The target is the divalent ion tolerance protein from Alphaproteobacteria.

Target sequence: MSITTNFFLAYITTKNEEEALTLANFAVEKNLAACGNIFPKMKSVYKWNKKLQNDDETLLILKTNSSKYPLLKKLIKEKHSYEVPCILKIPIDDGNKEYLKWIDDSLI

Starting minibinder: GPDPSLLSPRLRARLEAKIEDLKRWRRGLIAEGSEDSLALARMFTLDVIERDVTEDFFADNRAEIEAEAAQ

Modelled complex:
């Protein structure tokens, strides 16, 4: 029934790679995330005022645990350049247990 | 917002442990004392930590909380 782990990915879009790196470095340095992955070239497709938009953005994924995630979200929202940033919580259902332990150990 | 006093003792203990972990993290920021760390401690007051962690805990454990409430 409740078989999810206590680990999460934070899925974050940023305007560019520099912003993603700045956020990731700060989050990892302050022990709010264990690590971050930055995907510098992403196309975002969405509707705005009923018109299809295409933008270039950067994807930032931060690995964290259930204890740190709420503060990580607040940090990212505060420092993000967008007024309404995309910050999504993705639960990790299962993973390599040694890797998951490393995430916890990195967040002490 | 969600009321932790309605949780079972087991779930309440889990929530309290998460809150204490973050209070310890916050004390570490203050002890480290850099400008960036002190600014974070001012952003993440104890009230903010308790509120945000509690909201997240209820959302993350909704199924378990509902199952216990139905018993």
């Amino acid at each position: 029934m409740s078989i999810t782990t206590n680990f999460f990915l934070a899925y974050i879009t940023t305007k560019n790679e520099e912003e993603a790196l700045t956020l990731a470095n700060f989050a990892v340095e302050k022990n709010l995330a264990a690590c971050g992955n930055i995907f510098p070239k992403m196309k975002s497709v969405y509707k705005w005022n009923k018109k299809l938009q295409n933008d270039d953005e950067t994807l930032l994924i931060l690995k964290t645990n259930s204890s740190k995630y709420p503060l990580l979200k607040k940090l990212i929202k505060e420092k993000h350049s967008y007024e309404v940033p995309c910050i999504l919580k993705i639960p990790i259902d299962d993973g390599n247990k040694e890797y998951l332990k490393w995430i916890d150990d990195s967040l002490i | 917002g969600p009321d932790p006093s309605l949780l079972s003792p087991r779930l309440r203990a889990r929530l309290e442990a998460k809150i204490e972990d973050l209070k310890r993290w916050r004390r570490g920021l203050i002890a480290e004392g850099s400008e960036d760390s002190l600014a974070l401690a001012r952003m993440f007051t104890l009230d903010v930590i308790e509120r945000d962690v509690t909201e997240d805990f209820f959302a993350d454990n909704r199924a378990e909380i509902e199952a216990e409430a139905a018993q």

All structures and effects on binding described here are computed, and none has been measured.

Q: What does the swap R51E, in the binder's third helix, do?

A: Predicted affinity is essentially unchanged. R51 sits near the target's K74, another positive charge, while E51 makes no lasting contact, so that repulsion seems to cost little. The starting design remains the parent, the best design so far, on which each step builds.

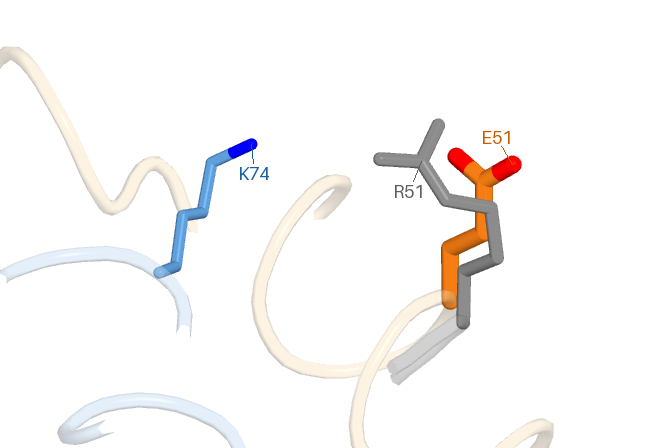
R51E beside target K74, with the old side chain gray, the new one orange and the target residue blue. The close-ups each come from a single predicted structure, whose polar contacts are dashed; a bond that most other predictions lack is treated as absent in the text.

Q: How does L40K, in the second helix, fare?

A: It comes out far behind in the prediction and is dropped. L40 rests against the target's F26 and K30; with lysine, the model cannot place the binder reliably. A positive charge probably suits neither the aromatic ring nor the neighboring lysine.

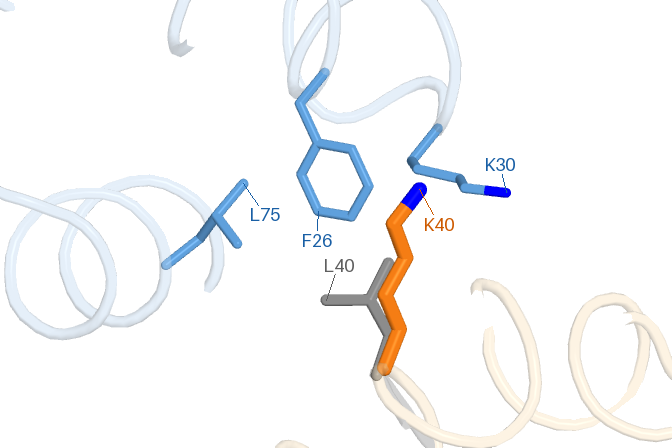
L40K laid onto the parent's pose, with target F26, K30 and L75.

Q: What follows from W25S, in the first helix?

A: Computed binding goes down, and the parent stays. W25 hydrogen-bonds to the backbone of target K30 and lies against L32, K68 and L71. Serine is presumably too small to span that surface, and the variant's placement is uncertain.

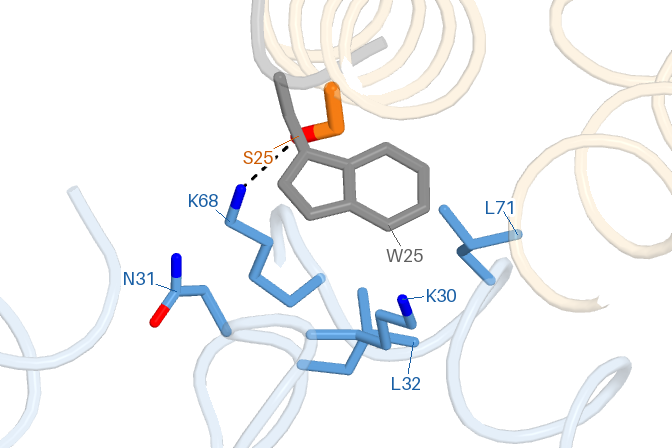
W25S among target K30, L32, K68 and L71.

Q: And S37D, in the second helix?

A: It finishes level in the prediction and is not kept. A hydrogen bond to target K30 becomes a salt bridge, whose attraction may be offset by the cost of drawing both charges away from water.

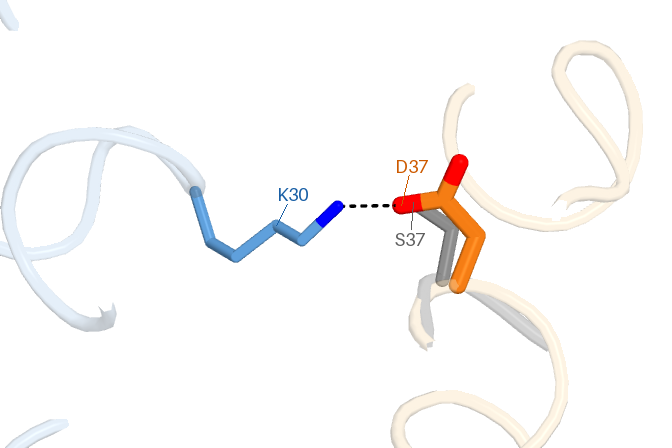
S37D beside target K30.

Q: What happens with V48H and D52Y together, in the third helix?

A: Predicted affinity rises, and this becomes the parent. H48 gives up valine's contact with target K74, but Y52 lies against target L71 and K74, where aspartate only grazed P70 and K74. Elsewhere, binder K18 and D21 settle against target S67, D21 with a hydrogen bond, and binder R51 is no longer close to target K74. An aromatic ring plausibly suits leucine and lysine's hydrocarbon stem, though neither swap is tested alone.

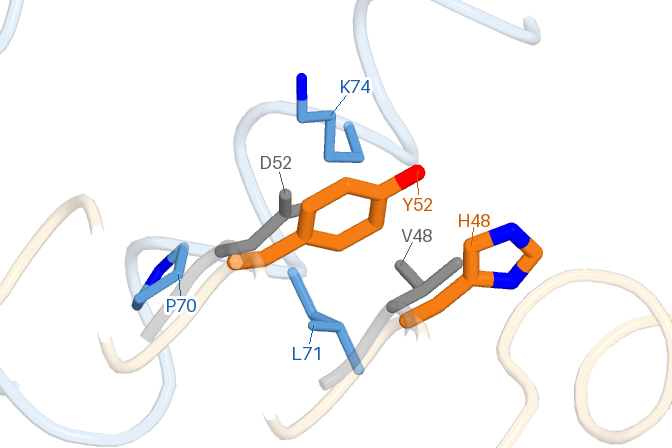
V48H and D52Y with target P70, L71 and K74.

Q: How do D21E, in the first helix, and L40R, in the second, compare with this parent?

A: The variant is much less likely to bind, by the model, and is set aside. In the parent, D21 hydrogen-bonds to target S67 and forms a salt bridge with K68, while L40 meets target F26 and K30. The variant has no dependable pose. Arginine may repeat lysine's problem at position 40, but the longer acid at 21 could also contribute.

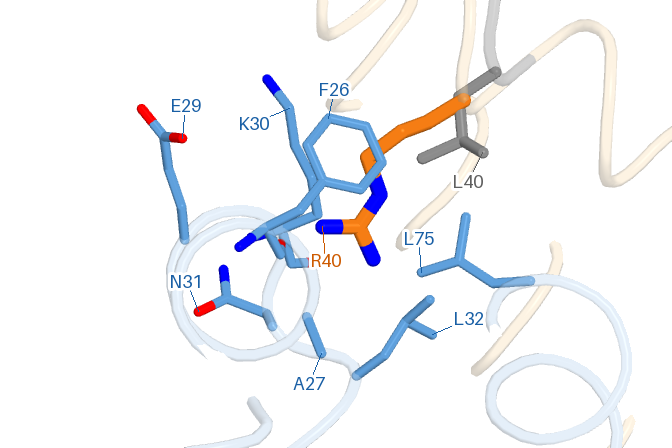
L40R laid onto the parent's pose, near target F26, K30, L32 and L75.

Q: What about L40V alone?

A: It is computed to be unfavorable, so leucine stays. Valine still touches target F26 but loses K30. Both side chains are hydrophobic, which suggests that leucine's extra reach matters too.

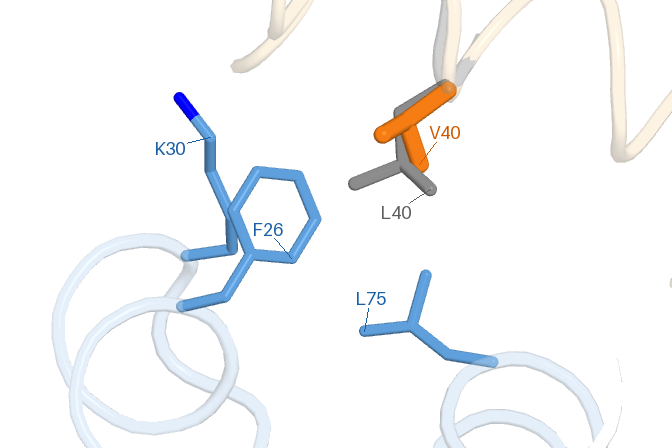
L40V with target F26, K30 and L75.

Q: What does L22Y do in the first helix?

A: Predicted affinity falls sharply, and the swap is discarded. L22 fits against target S67, K68 and L71, whereas the tyrosine variant finds no convincing position. The larger ring may crowd this part of the interface.

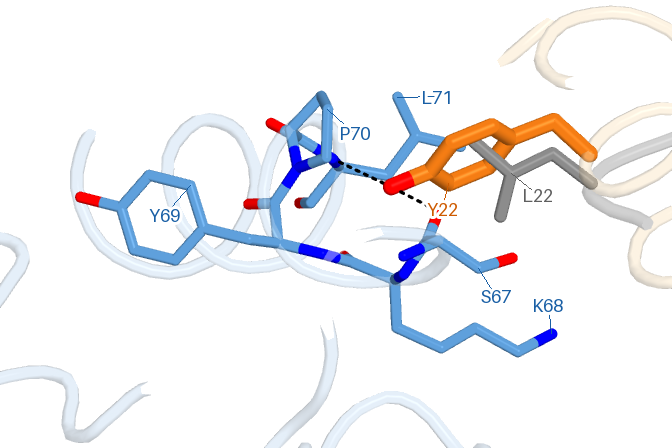
L22Y beside target S67, K68 and L71.

Q: How do W25G and E32H, both in the first helix, turn out?

A: Computed binding goes down steeply, leaving the parent in place. E32 only brushes target K30, while W25 makes broad contact, and the variant cannot be placed with confidence. Glycine removes the ring and tends to loosen helices, making it the likelier cause, although E32H may share the blame.

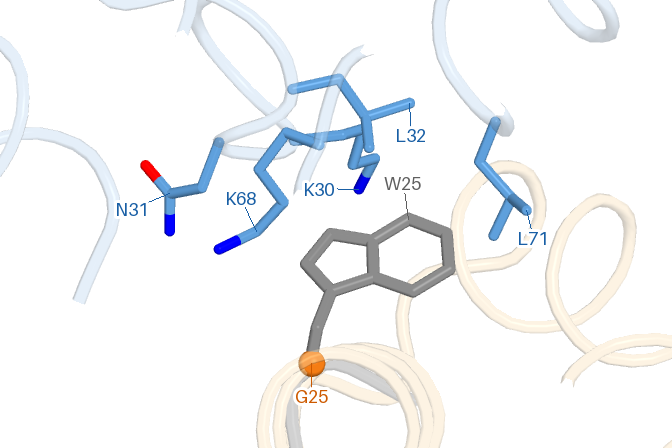
W25G laid onto the parent's pose, among target K30, L32, K68 and L71.

Q: What comes of W25F with A69M, near the end of the third helix?

A: The pair comes out behind in the prediction and is not adopted. A69 has no regular target contact, and the variant's pose is uncertain. Phenylalanine is aromatic but smaller than tryptophan, and lacks the ring NH that can bond to the backbone of target K30. Either difference could matter, as could A69M.

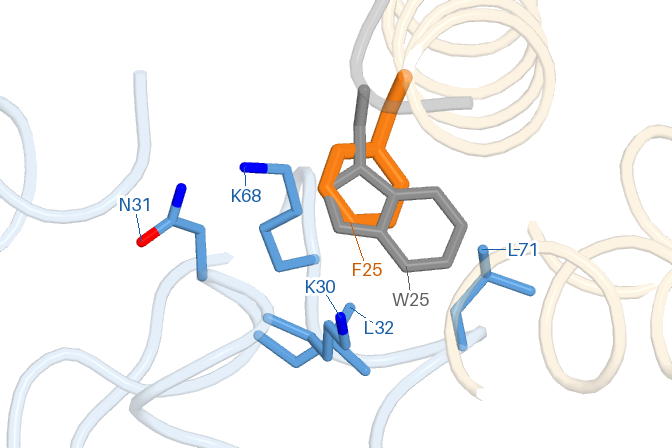
W25F with target K30, L32, K68 and L71.

Q: And if W25F comes with M43H, in the second helix?

A: This is computed to be strongly unfavorable, and the parent stands. M43 lies against target E78, and the variant has no reliable placement. The drop exceeds that of the previous step, hinting that histidine is a poor substitute for flexible, nonpolar methionine.

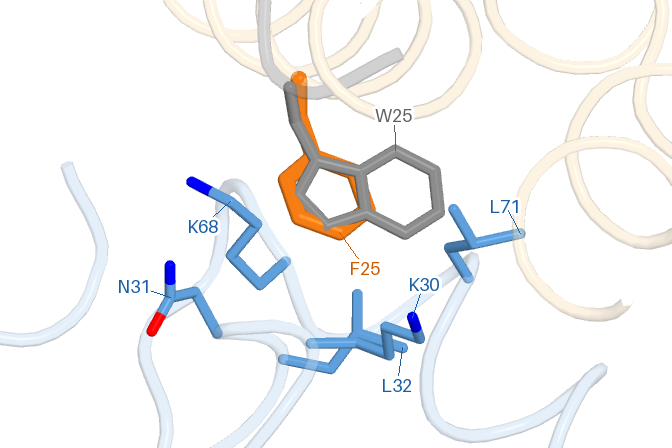
W25F near target K30, N31, L32, K68 and L71.

Q: What is the effect of Y52H and D60T, in the third helix?

A: Predicted affinity falls a long way, and neither is kept. Y52 covers target L71 and K74, and D60 forms a salt bridge with target K89; the model is unsure where the variant sits. A smaller, more polar ring and a lost negative charge are both plausible causes, and this step cannot separate them.

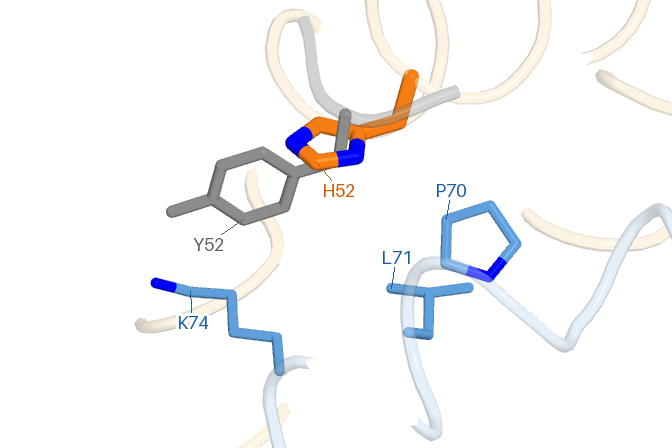
Y52H beside target P70, L71 and K74.

Q: How about M43V, in the second helix, with N61Q, in the third?

A: By the model, this design is far less likely to bind, so it is dropped. N61 hardly reaches target I3, whereas M43 leans on target E78. No trustworthy pose emerges to explain the result, but short, branched valine may lack methionine's reach and is less at home in a helix.

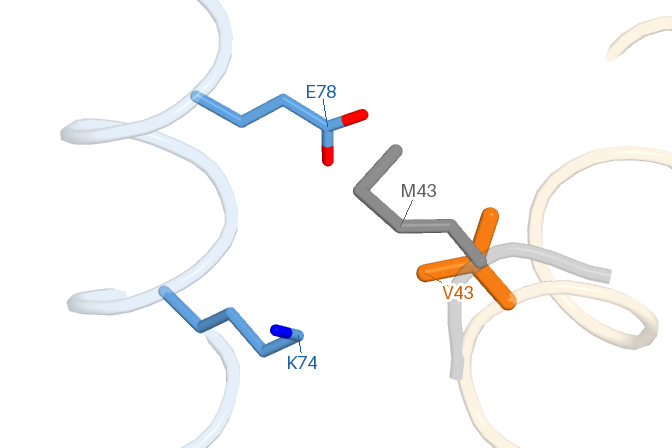
M43V with target K74 and E78.

Q: What does K18N do in the first helix?

A: Computed binding goes up, and the variant becomes the parent. Asparagine keeps the contact with target S67 but loses lysine's hydrogen bond to target S66. The contacts do not explain the gain.

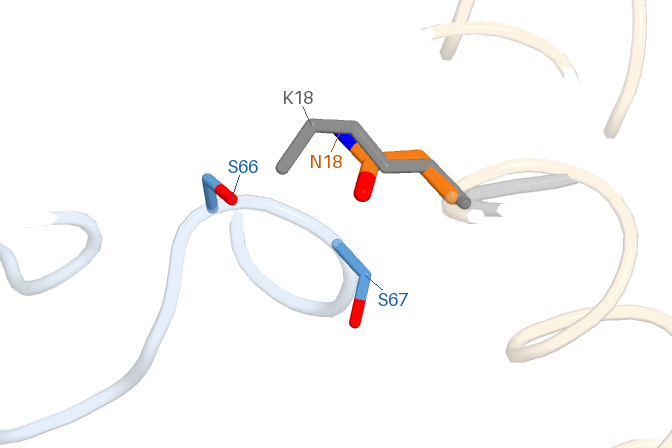
K18N beside target S66 and S67.

Q: Where do L40V and M43D, both in the second helix, leave the design?

A: It lands far behind in the prediction, and the parent is retained. V40 touches target F26 and L75 instead of F26 and K30, and binder D36 loses its contact with F26. D43 puts a negative charge near target E78, where methionine rested. L40V was already unfavorable alone, and this repulsion probably adds to the cost.

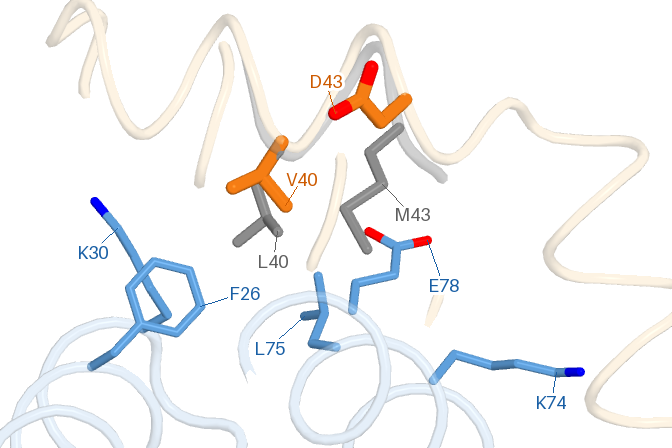
L40V and M43D with target F26, K30, L75 and E78.

Q: What happens when L22A, in the first helix, joins R51E, in the third?

A: The pair is computed to be favorable, and both swaps enter the parent. Leucine pressed against target S67, K68 and L71, while alanine only skims S67 and L71. Position 51 has no steady contact before or after, and binder I49 and Y52 both lose touch with target L71, so the contacts offer no clear reason. R51E was neutral earlier, which hints at relieved crowding at 22, but that was on a different parent.

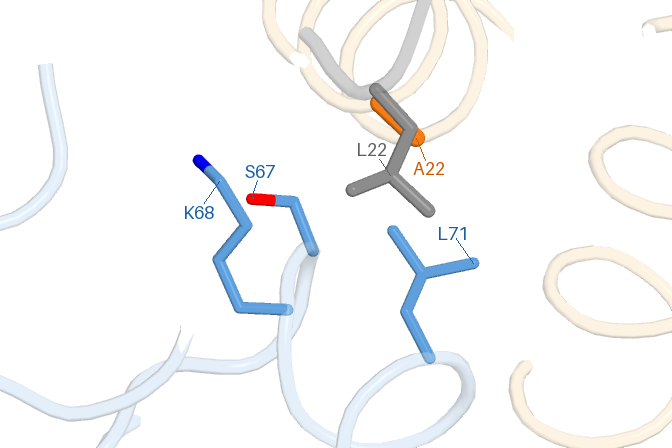
L22A with target S67, K68 and L71.

Q: How do S37K, in the second helix, and F44Y, in the following loop, fare?

A: Predicted affinity falls heavily, and both are rejected. K37 loses serine's hydrogen bond to target K30 and scarcely meets it. F44 nestles among target L71, K74 and L75; Y44 hydrogen-bonds to the backbone of L71 and L75 but stays snug only against L71. Binder N18 gains a hydrogen bond to target S66, while binder D36 and L40 lose target F26. The new bonds apparently fail to repay the lost packing, though either swap could be responsible.

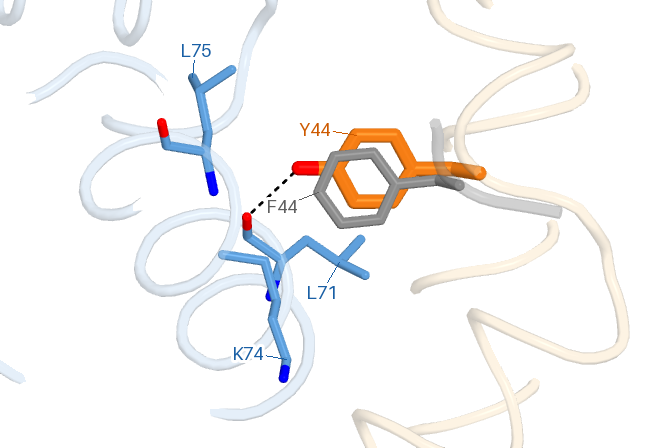
F44Y among target L71, K74 and L75.

Q: What results from W25E, in the first helix, with M43N, in the second?

A: Computed binding goes down greatly, and the parent holds. There, W25 bonds to the backbone of target K30 and touches N31, L32, K68 and L71, while M43 meets target K74 and E78. The variant has no settled pose, probably because smaller polar side chains cannot replace that nonpolar surface.

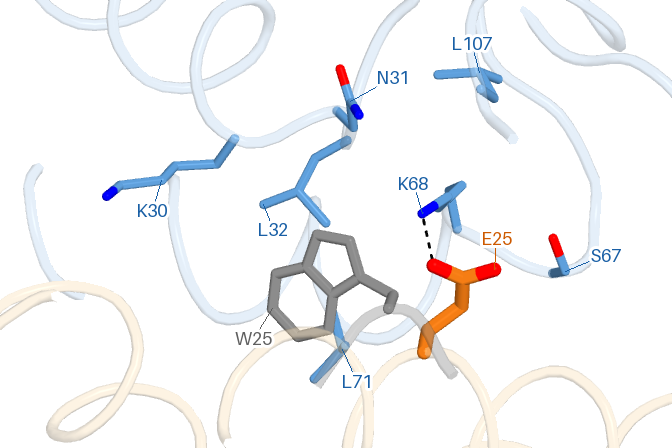
W25E near target K30, N31, L32, K68 and L71.

Q: Which design is best overall?

A: The one carrying K18N, L22A, V48H, R51E and D52Y. It comes out far ahead of the start in the prediction, with a confidently modelled interface.

Final sequence: GPDPSLLSPRLRARLEANIEDAKRWRRGLIAEGSEDSLALARMFTLDHIEEYVTEDFFADNRAEIEAEAAQ

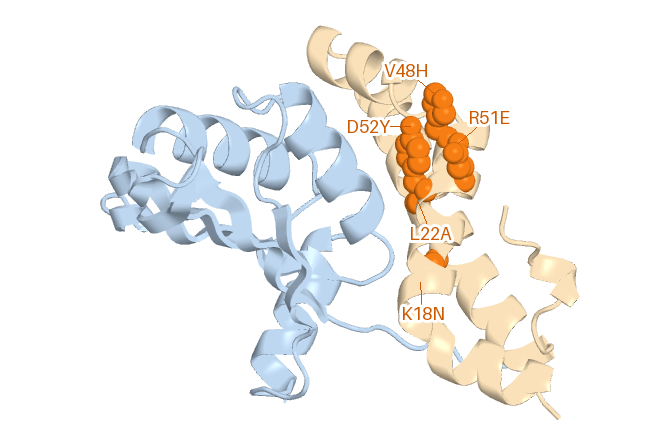
The final complex, with the target pale blue, the binder pale orange and the side chains that differ from the start as orange spheres.

Q: What does this target want from a binder?

A: The predictions favor nonpolar side chains against the target's F26, L32, L71 and L75 and the stems of nearby charged residues. On the binder, that means tryptophan at 25, with its hydrogen bond to the target's backbone, leucine at 40, methionine at 43, phenylalanine at 44 and tyrosine at 52, although the evidence for the last three comes only from paired swaps. The best design also has acids at 56 and 60 facing target K89, and asparagine at 18 and aspartate at 21 against target S67. Serine and aspartate serve about equally at binder position 37, and alanine is accommodated at 22.

The predictions argue against a bulky ring at 22, a smaller residue at 25, and a positive charge or shorter side chain at 40. Less directly, they warn against an acid at 43 beside target E78, and against trading nonpolar packing around 44 for extra hydrogen bonds.